Nanobody design against a bacterial isochorismatase-like protein

The target is a bacterial isochorismatase-like domain-containing protein: MTKIWDALLTETDRLVIERGGYGKSRGLGKKPLLLIIDPQYNYMGENVPIEEQLHKYPSGGGSTAWNTVEKVQALKAMADALNIPTIYTRNVQKKTTQFDSFALKANRDQSNYIDGSFGTQIVEELLPNDGDIIVDKCYASAFFGTPLISYLVKLGVDSLIVVGGSTSGCVRATIVDAVTHNFNVAIVEDAVYDRIELSHKAALLDLWMKYCDVIDTEHVLAYFDTLHVNAS

The starting nanobody, numbered sequentially along its chain, is: EVQLQASGGGLVQAGGSLRLSCAASRSISTMLKLGWYRQAPGKQRELVASIFLGGFTDYPDSVKGRFAISRDNAENTVYLQMNSLKPEDTAVYYCNTVTLRGRLFWGQGTQVTVSS

Folding the sequences together gives this model.
């Protein structure tokens, strides 16, 4: 299938990929977890074209982010039906921002990113169930400085299905760490978003080449469907 | 709550065909997934066909090209067309659904027996 980044590649780039043998599928195991990265108002923004909401949510994805909601809801519904565990992350800052790498890289008011602010809340459309775990983080990777790895070990997880945003930020950093810990990983290409189209496509290319599988929502739903036979 | 009624099983000669039906008590147009599974004596239940909201279908290699799942939203019914049947297809066949609210419902089974 044609990947979203194909049109950006030169003939030399395609030769490099072909001759280097990049992008070999790693596959997924029998004990997945749905990992929903930062589905917060700060990063979703408002459901309008991105330029119309930047004044309120400067890091918001706008309609591009909100178009992923139905995909995430479908994945979550299938996971719940099959007792596949879900973890949500939130990116939250402390009142002092001098150690926050995102705050240090951004020239904007940080008050809506401080823990307890409205912008840190998970959007109503994607609220966790009572049994779901929320992991708060203050760096890009959900593994860094959090109990995430301990939770995954306790749950016996071998594979991560990753959705959310941004593709080039928290999603990418988390996937690189997950693969480093030897998890099988799939990024759900139609359930991740970014603010800049070039960044989104480049991150998916990089991840596909060296780190994880890139698959869409429908194929993840089919994969989940194969698992409940083994669980019942 | 969704009730599912599977029917259409029976005895058939190897190479023959059967069509299973699964009637739902509620509209299937809003079901995230409808599926057919089978369980032979002494074996685990296995997926044989799925159809998702939007029409995407999936099959294991063991039945791909021989089995076809379809849906009729007006009749609230999902079908499994089974062609080129083999003795190893002998099993109890079940249908199920996953709703958009994340609930799983199973139907009662229907026996399919393929004689050599």
């Amino acid at each position: 299938m044609t990947k979203i980044w194909d049109a950006l590649l030169t003939e030399t780039d395609r030769l490099v990929i072909e001759r280097g043998g990049y992008g070999k599928s790693r596959g997924l195991g029998k004990k997945p977890l749905l990992l929903i990265i930062d589905p917060q108002y700060n990063y979703m923004g408002e459901n309008v074209p991105i330029e119309e909401q930047l004044h309120k949510y400067p890091s918001g994805g706008g309609s591009t982010a909100w178009n992923t909601v139905e995909k995430v809801q479908a994945l979550k519904a299938m996971a719940d039906a099959l007792n596949i565990p879900t973890i949500y992350t939130r990116n939250v800052q402390k009142k002092t921002t001098q150690f926050d790498s995102f705050a240090l890289k951004a020239n904007r008011d940080q008050s809506n990113y401080i823990d307890g602010s409205f912008g840190t809340q998970i959007v109503e459309e994607l609220l966790p169930n009572d049994g779901d775990i929320i992991v708060d983080k203050c760096y890009a990777s959900a593994f860094f400085g959090t109990p995430l790895i301990s939770y995954l070990v306790k749950l016996g997880v071998d594979s991560l299905i990753v959705v959310g945003g941004s593709t080039s930020g928290c999603v990418r950093a988390t996937i690189v760490d997950a693969v480093t810990h030897n998890f099988n990983v799939a990024i759900v290409e139609d359930a991740v978003y970014d603010r800049i189209e070039l960044s989104h496509k480049a991150a998916l290319l990089d991840l596909w080449m060296k780190y994880c599988d890139v698959i869409d929502t429908e194929h993840v739903l089919a994969y989940f469907d194969t698992l409940h036979v083994n669980a019942s | 709550e969704v009730q599912l009624q599977a029917s259409g099983g029976g005895l058939v000669q190897a190479g023959g065909s059967l069509r299973l039906s699964c009637a739902a008590s509620r509209s299937i147009s809003t079901m995230l997934k409808l599926g057919w599974y089978r369980q032979a004596p002494g074996k685990q239940r296995e997926l044989v066909a799925s159809i998702f909201l939007g029409g995407f279908t999936d099959y294991p290699d063991s039945v791909k090209g021989r089995f076809a799942i379809s849906r009729d939203n007006a009749e609230n019914t999902v079908y499994l067309q089974m062609n080129s049947l083999k003795p190893e297809d002998t099993a109890v066949y079940y249908c199920n659904t996953v709703t958009l609210r994340g609930r799983l419902f199973w139907g009662q089974g229907t026996q399919v027996t393929v004689s050599s």

All structures and outcomes here come from computer prediction, and none has been measured in an experiment.

1. What happens with G102W, given that the backbone of Gly102, in the nanobody's CDR3 loop, hydrogen-bonds to the backbone of the target's Ala81? Predicted affinity decreases sharply, and the variant cannot be placed reliably on the target. Glycine allows close approach and unusual backbone angles, and tryptophan probably permits neither.

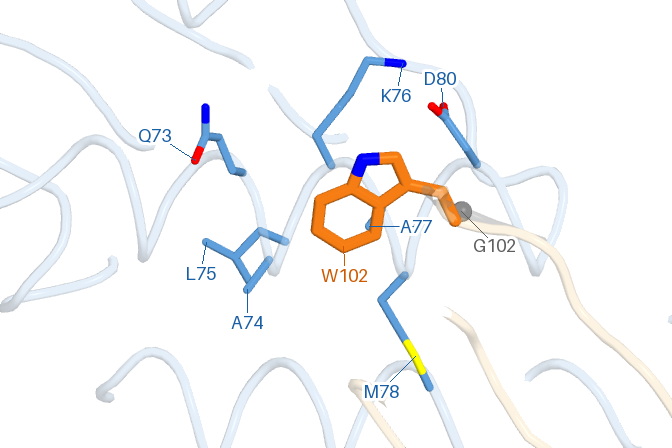
G102W overlaid on the starting pose near target Ala77, Met78 and Asp80, with the old side chain gray, the new one orange and target residues blue. In every panel, a dashed line is a polar contact in that particular model; the text goes by what most predictions agree on, which may be fewer bonds.

2. Lys33 in CDR1 lies against the target's Met78 and forms a salt bridge with its Asp225, so what does K33N do? It comes out far behind in the prediction. Asn33 still meets Met78, but the salt bridge is gone and the nanobody shifts. Its Tyr37 loses a hydrogen bond to Asp225, while its Phe52 and Phe56 part from target Ala222 and His219, respectively. Lysine's reach and positive charge seem to anchor the whole arrangement.

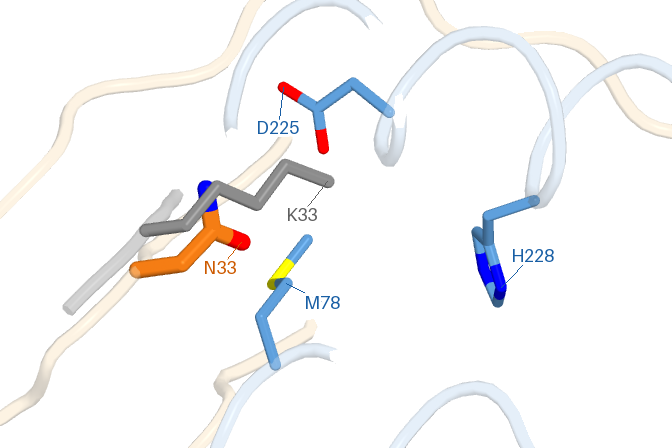
K33N with target Met78, Asp225 and His228.

3. How does F56V fare, when Phe56 in CDR2 rests against the target's Glu218 and His219? The change is expected to reduce affinity greatly. Val56 reaches only Glu218, the pose moves, and the nanobody's Tyr37 no longer bonds to Asp225. A short, branched side chain probably cannot cover this helix surface as a flat ring does.

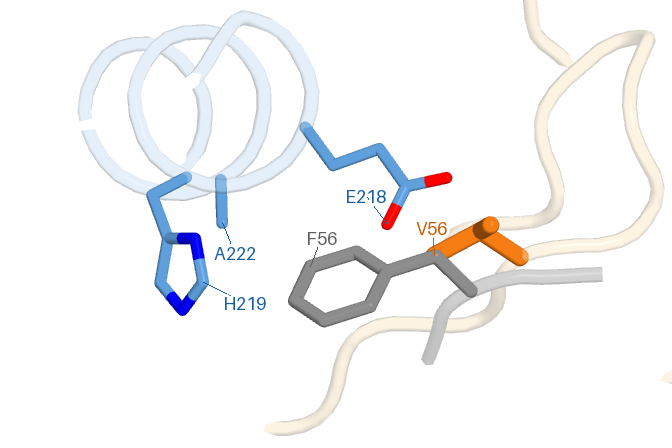
F56V with target Glu218, His219 and Ala222.

4. Leu104 in CDR3 only grazes the target's Ala81, so does L104V matter? The variant falls far behind in the prediction, with no dependable binding position. So faint a contact does not explain this, though valine's branching close to the backbone might disturb the loop.

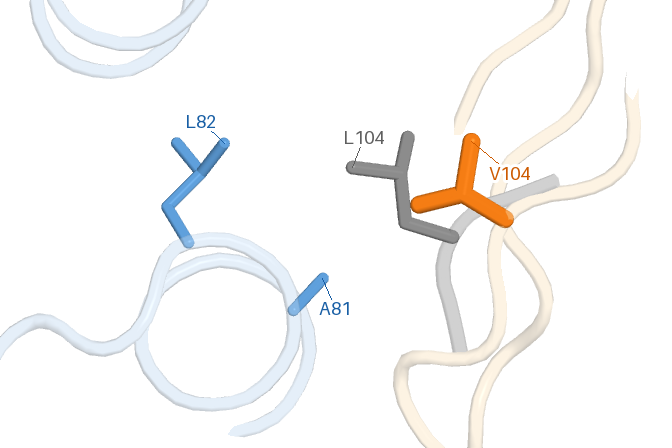
L104V with target Ala81 and Leu82.

5. What about F56H, which offers target Glu218 and His219 a smaller, polar ring in place of phenylalanine? Predicted affinity decreases, though less than with valine. His56 touches Glu218 and hydrogen-bonds to it, but misses His219, and the nanobody's Lys33 loses contact with Met78. The new bond apparently does not make up for the larger, more hydrophobic ring.

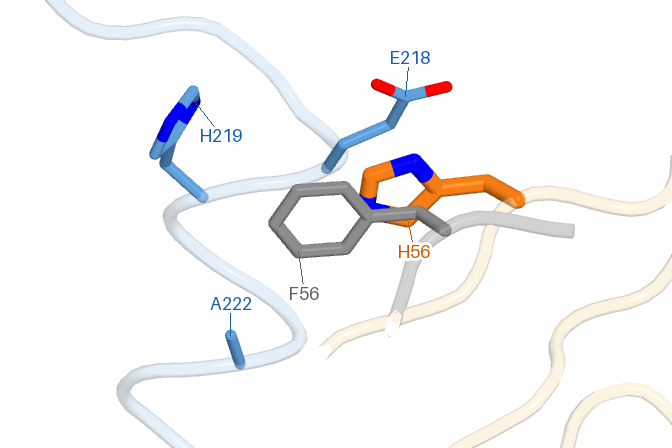
F56H with target Glu218, His219 and Ala222.

6. Leu100 in CDR3 just brushes the target's Ala77, so what follows from L100M? This change is expected to enhance affinity, and it enters the working design. Met100 lightly touches both Ala74 and Ala77. Its flexible, unbranched chain may settle more easily along these small nonpolar residues, although such light contacts offer only a partial explanation.

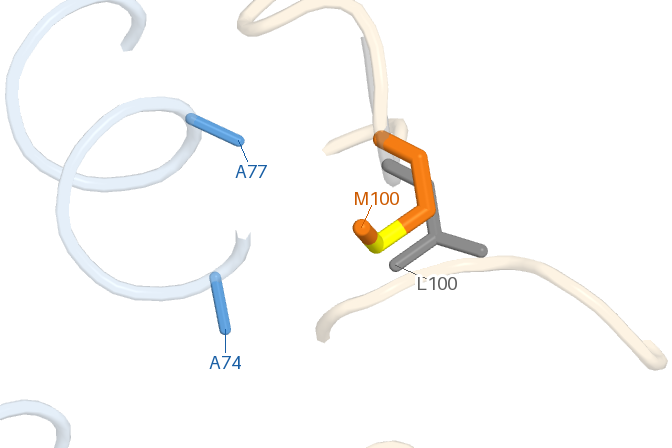
L100M with target Ala74 and Ala77.

7. Val98 in CDR3 sits against the target's Met78 and Ala81, so where does V98F lead? Against the working design, now carrying Met100, predicted affinity drops steeply, and no trustworthy complex emerges. Both side chains are hydrophobic, so size is the likely problem: a ring may hold the surfaces apart where valine fits snugly.

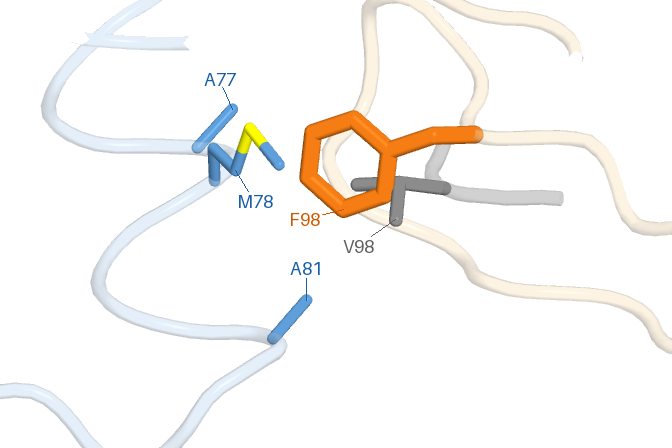
V98F with target Ala77, Met78 and Ala81.

8. What is the effect of R103I, at a CDR3 arginine that only skims the target's Ala81? It comes out behind in the prediction. Ile103 makes the same marginal contact, so the contacts leave the result unexplained. A largely exposed position may simply suit a charged side chain better.

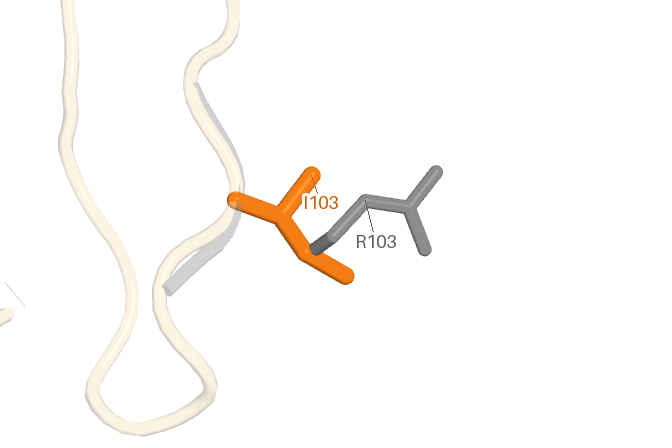
R103I, with no target residue close enough to be drawn.

9. And F56Y, which adds a hydroxyl to the ring lying against target Glu218 and His219? Predicted affinity stays about level, and the working design keeps phenylalanine. Tyr56 touches Glu218 but not His219, while the nanobody's Tyr37 and Trp106 gain contact with target His228. Those gains may offset a loss, or the six-membered ring itself may matter more than reaching His219.

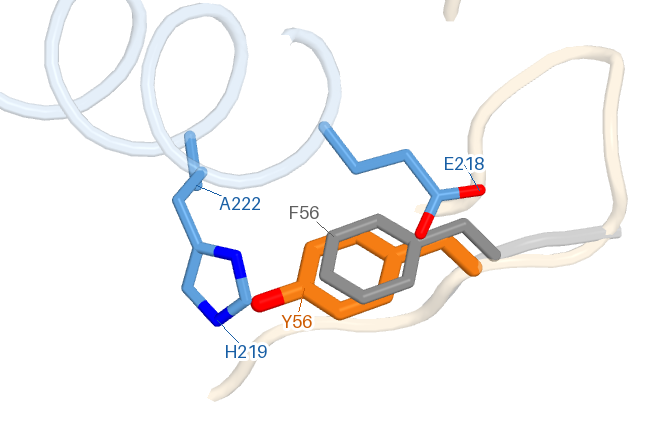
F56Y with target Glu218, His219 and Ala222.

10. Leu32 in CDR1 nestles against the target's Ala74, Ala77 and Met78, so what does L32K bring? A large decrease in predicted affinity follows, and the binding position becomes uncertain. Lysine would probably bury its charge in a nonpolar patch, giving up surrounding water without finding an acidic partner.

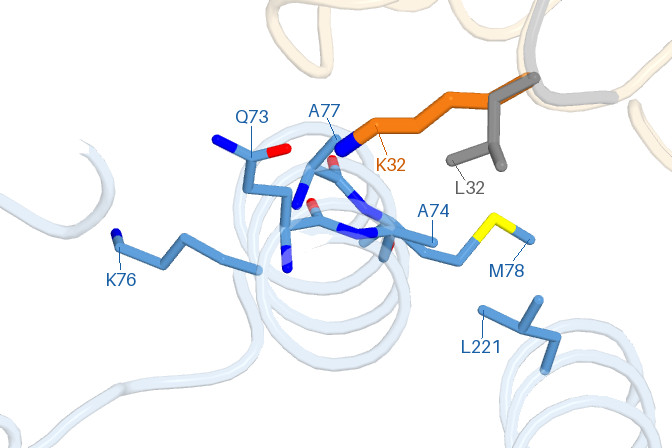
L32K overlaid on the working design's pose near target Ala74, Ala77, Met78 and Leu221.

11. How does S50E turn out, where Ser50 in CDR2 hydrogen-bonds to the target's Asp225? It is expected to reduce affinity severely, and the prediction settles on no credible arrangement. Glutamate likely removes a hydrogen-bond donor and crowds a negative charge against the aspartate.

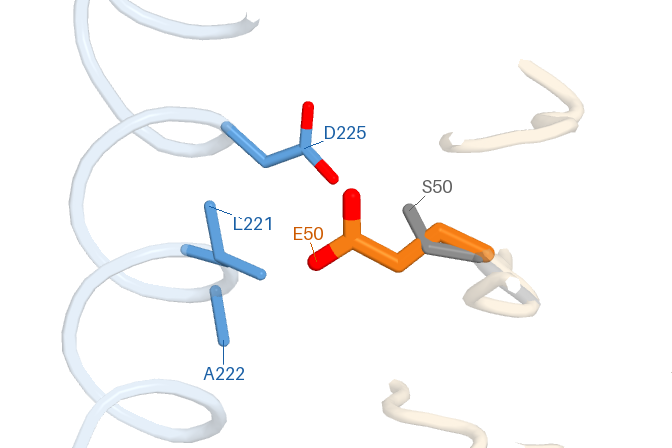
S50E overlaid on the working design's pose near target Leu221, Ala222 and Asp225.

12. Thr99 in CDR3 makes only glancing contact with the target's Ala77, so what comes of T99P? The prediction puts it far behind. Pro99 still grazes Ala77, but the nanobody's hydrogen bonds from Gly102 to Ala81 and from Tyr37 to Asp225 disappear. Its Phe56 gains contact with Ala222, while its Asp58 comes close to the like-charged Asp225. Proline restricts the backbone and lacks an amide hydrogen, so it may reshape the loop and unsettle distant contacts.

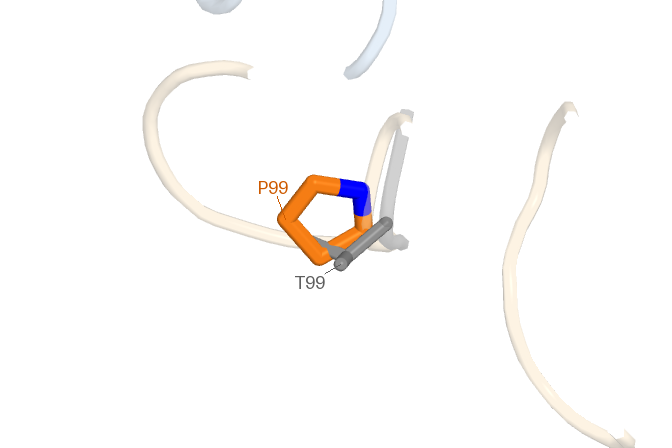
T99P, with no target residue close enough to be drawn.

13. What does G102D do at the glycine whose backbone bonds to target Ala81? Predicted affinity again decreases greatly, with no convincing placement of the nanobody. Repulsion from the target's nearby Asp80 could contribute, but uncharged tryptophan also falls far behind. The simpler inference is that this position needs glycine's small size or backbone freedom.

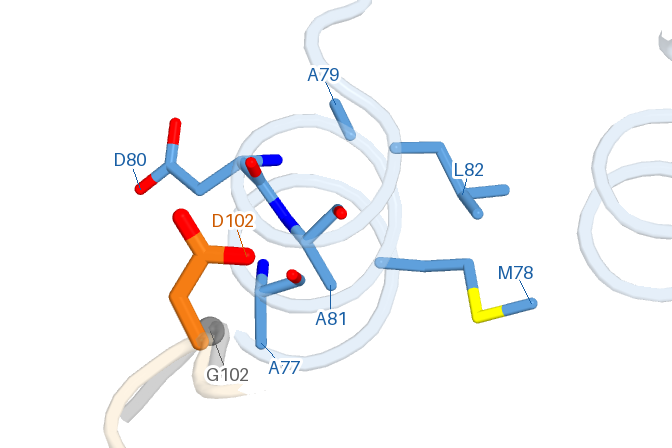
G102D overlaid on the working design's pose near target Asp80, Ala81 and Leu82.

14. Asp58 in CDR2 lies against the target's Ala222, so what happens with D58Y? It comes out far ahead in the prediction and joins Met100 in the working design. Tyr58 spans Ala222 and Thr226, and the nanobody's framework residue Leu47 now reaches Thr226 too. The ring probably covers more of the helix, and removing a negative charge from the neighborhood of Asp225 may also help.

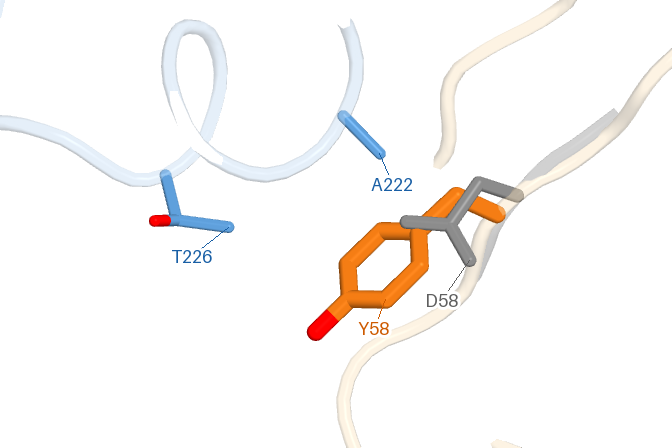
D58Y with target Ala222 and Thr226.

15. With Tyr58 in place, how does F56I compare with the phenylalanine contacting target Glu218 and His219? It is expected to reduce affinity substantially. Ile56 touches only Glu218, and the nanobody's Leu47 loses its contact with Thr226. Hydrophobicity alone seems insufficient: both branched side chains trail badly, histidine trails less, and tyrosine holds level, suggesting a preference for a broad aromatic ring.

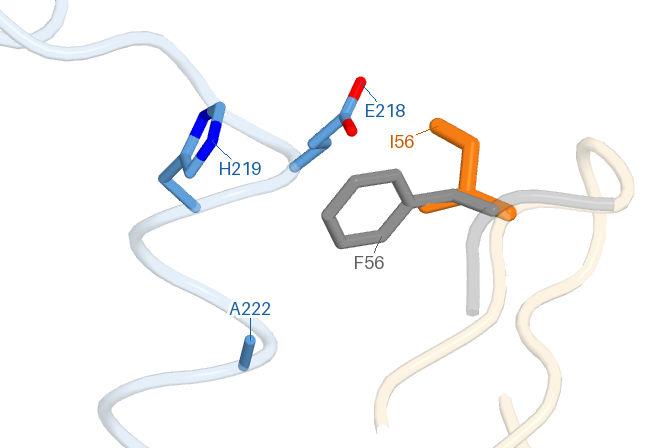
F56I with target Glu218, His219 and Ala222.

16. What about S50N, which puts an amide in place of the hydroxyl that bonds to target Asp225? Predicted affinity decreases, so serine stays. Asn50 still hydrogen-bonds to Asp225, and the contacts do not account for the decline. Together with the glutamate step, this suggests a site suited to a donor that is both small and uncharged.

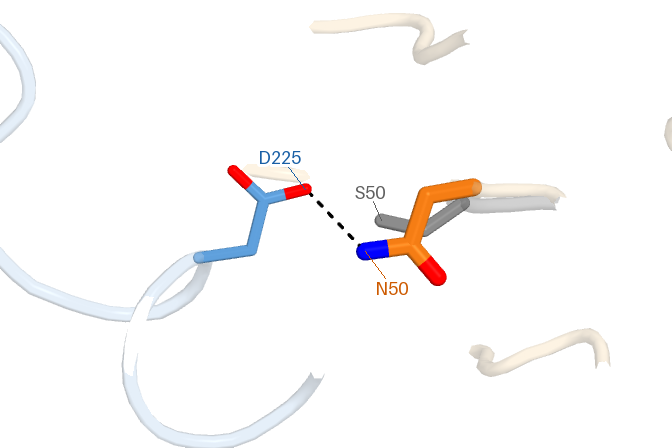
S50N with target Asp225.

The best design overall carries L100M+D58Y and comes out far ahead of the start in the prediction, with a confidently modelled interface: EVQLQASGGGLVQAGGSLRLSCAASRSISTMLKLGWYRQAPGKQRELVASIFLGGFTYYPDSVKGRFAISRDNAENTVYLQMNSLKPEDTAVYYCNTVTMRGRLFWGQGTQVTVSS

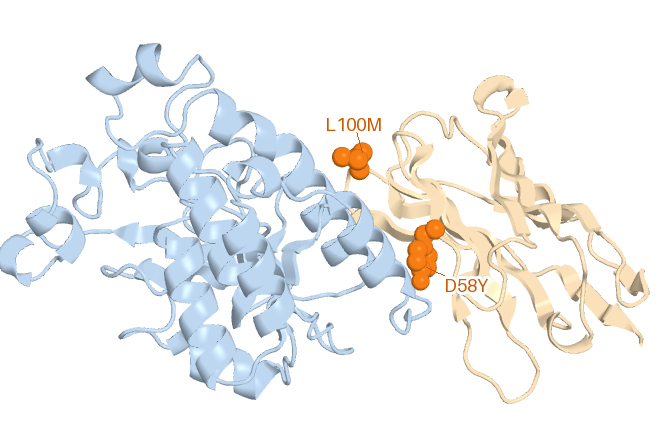
The whole final complex, with the target pale blue, the nanobody pale orange and the side chains changed from the start as orange spheres.

For this target, the predictions favor a binder that covers two helical stretches. On the one from Ala74 to Ala81, they favor modestly sized nonpolar side chains, with the nanobody's Leu32 and Val98 over Met78 and the neighboring alanines, and Met100 at the edge. Gly102 supplies a backbone hydrogen bond to Ala81.

On the stretch from Glu218 to Thr226, the target's Asp225 is the polar focus. It takes a salt bridge from the nanobody's Lys33 and hydrogen bonds from the small Ser50 and the framework's Tyr37. Aromatic rings cover the surrounding helix: phenylalanine or tyrosine at binder position 56 beside Glu218, Phe52 over Leu221 and Ala222, and Tyr58 over Ala222 and Thr226, supported by Leu47. Tyr37, Leu47 and Phe52 are never varied, so their roles rest on modelled contacts alone.

The predictions disfavor negative charge near the target's Asp225 and, on the binder, a charge at position 32, loss of Lys33, extra bulk at 50, 98 or 102, and smaller or branched side chains at 56. They also favor keeping Thr99, Arg103 and Leu104 in CDR3, where the changes tried reduce predicted affinity even though these residues hardly meet the target.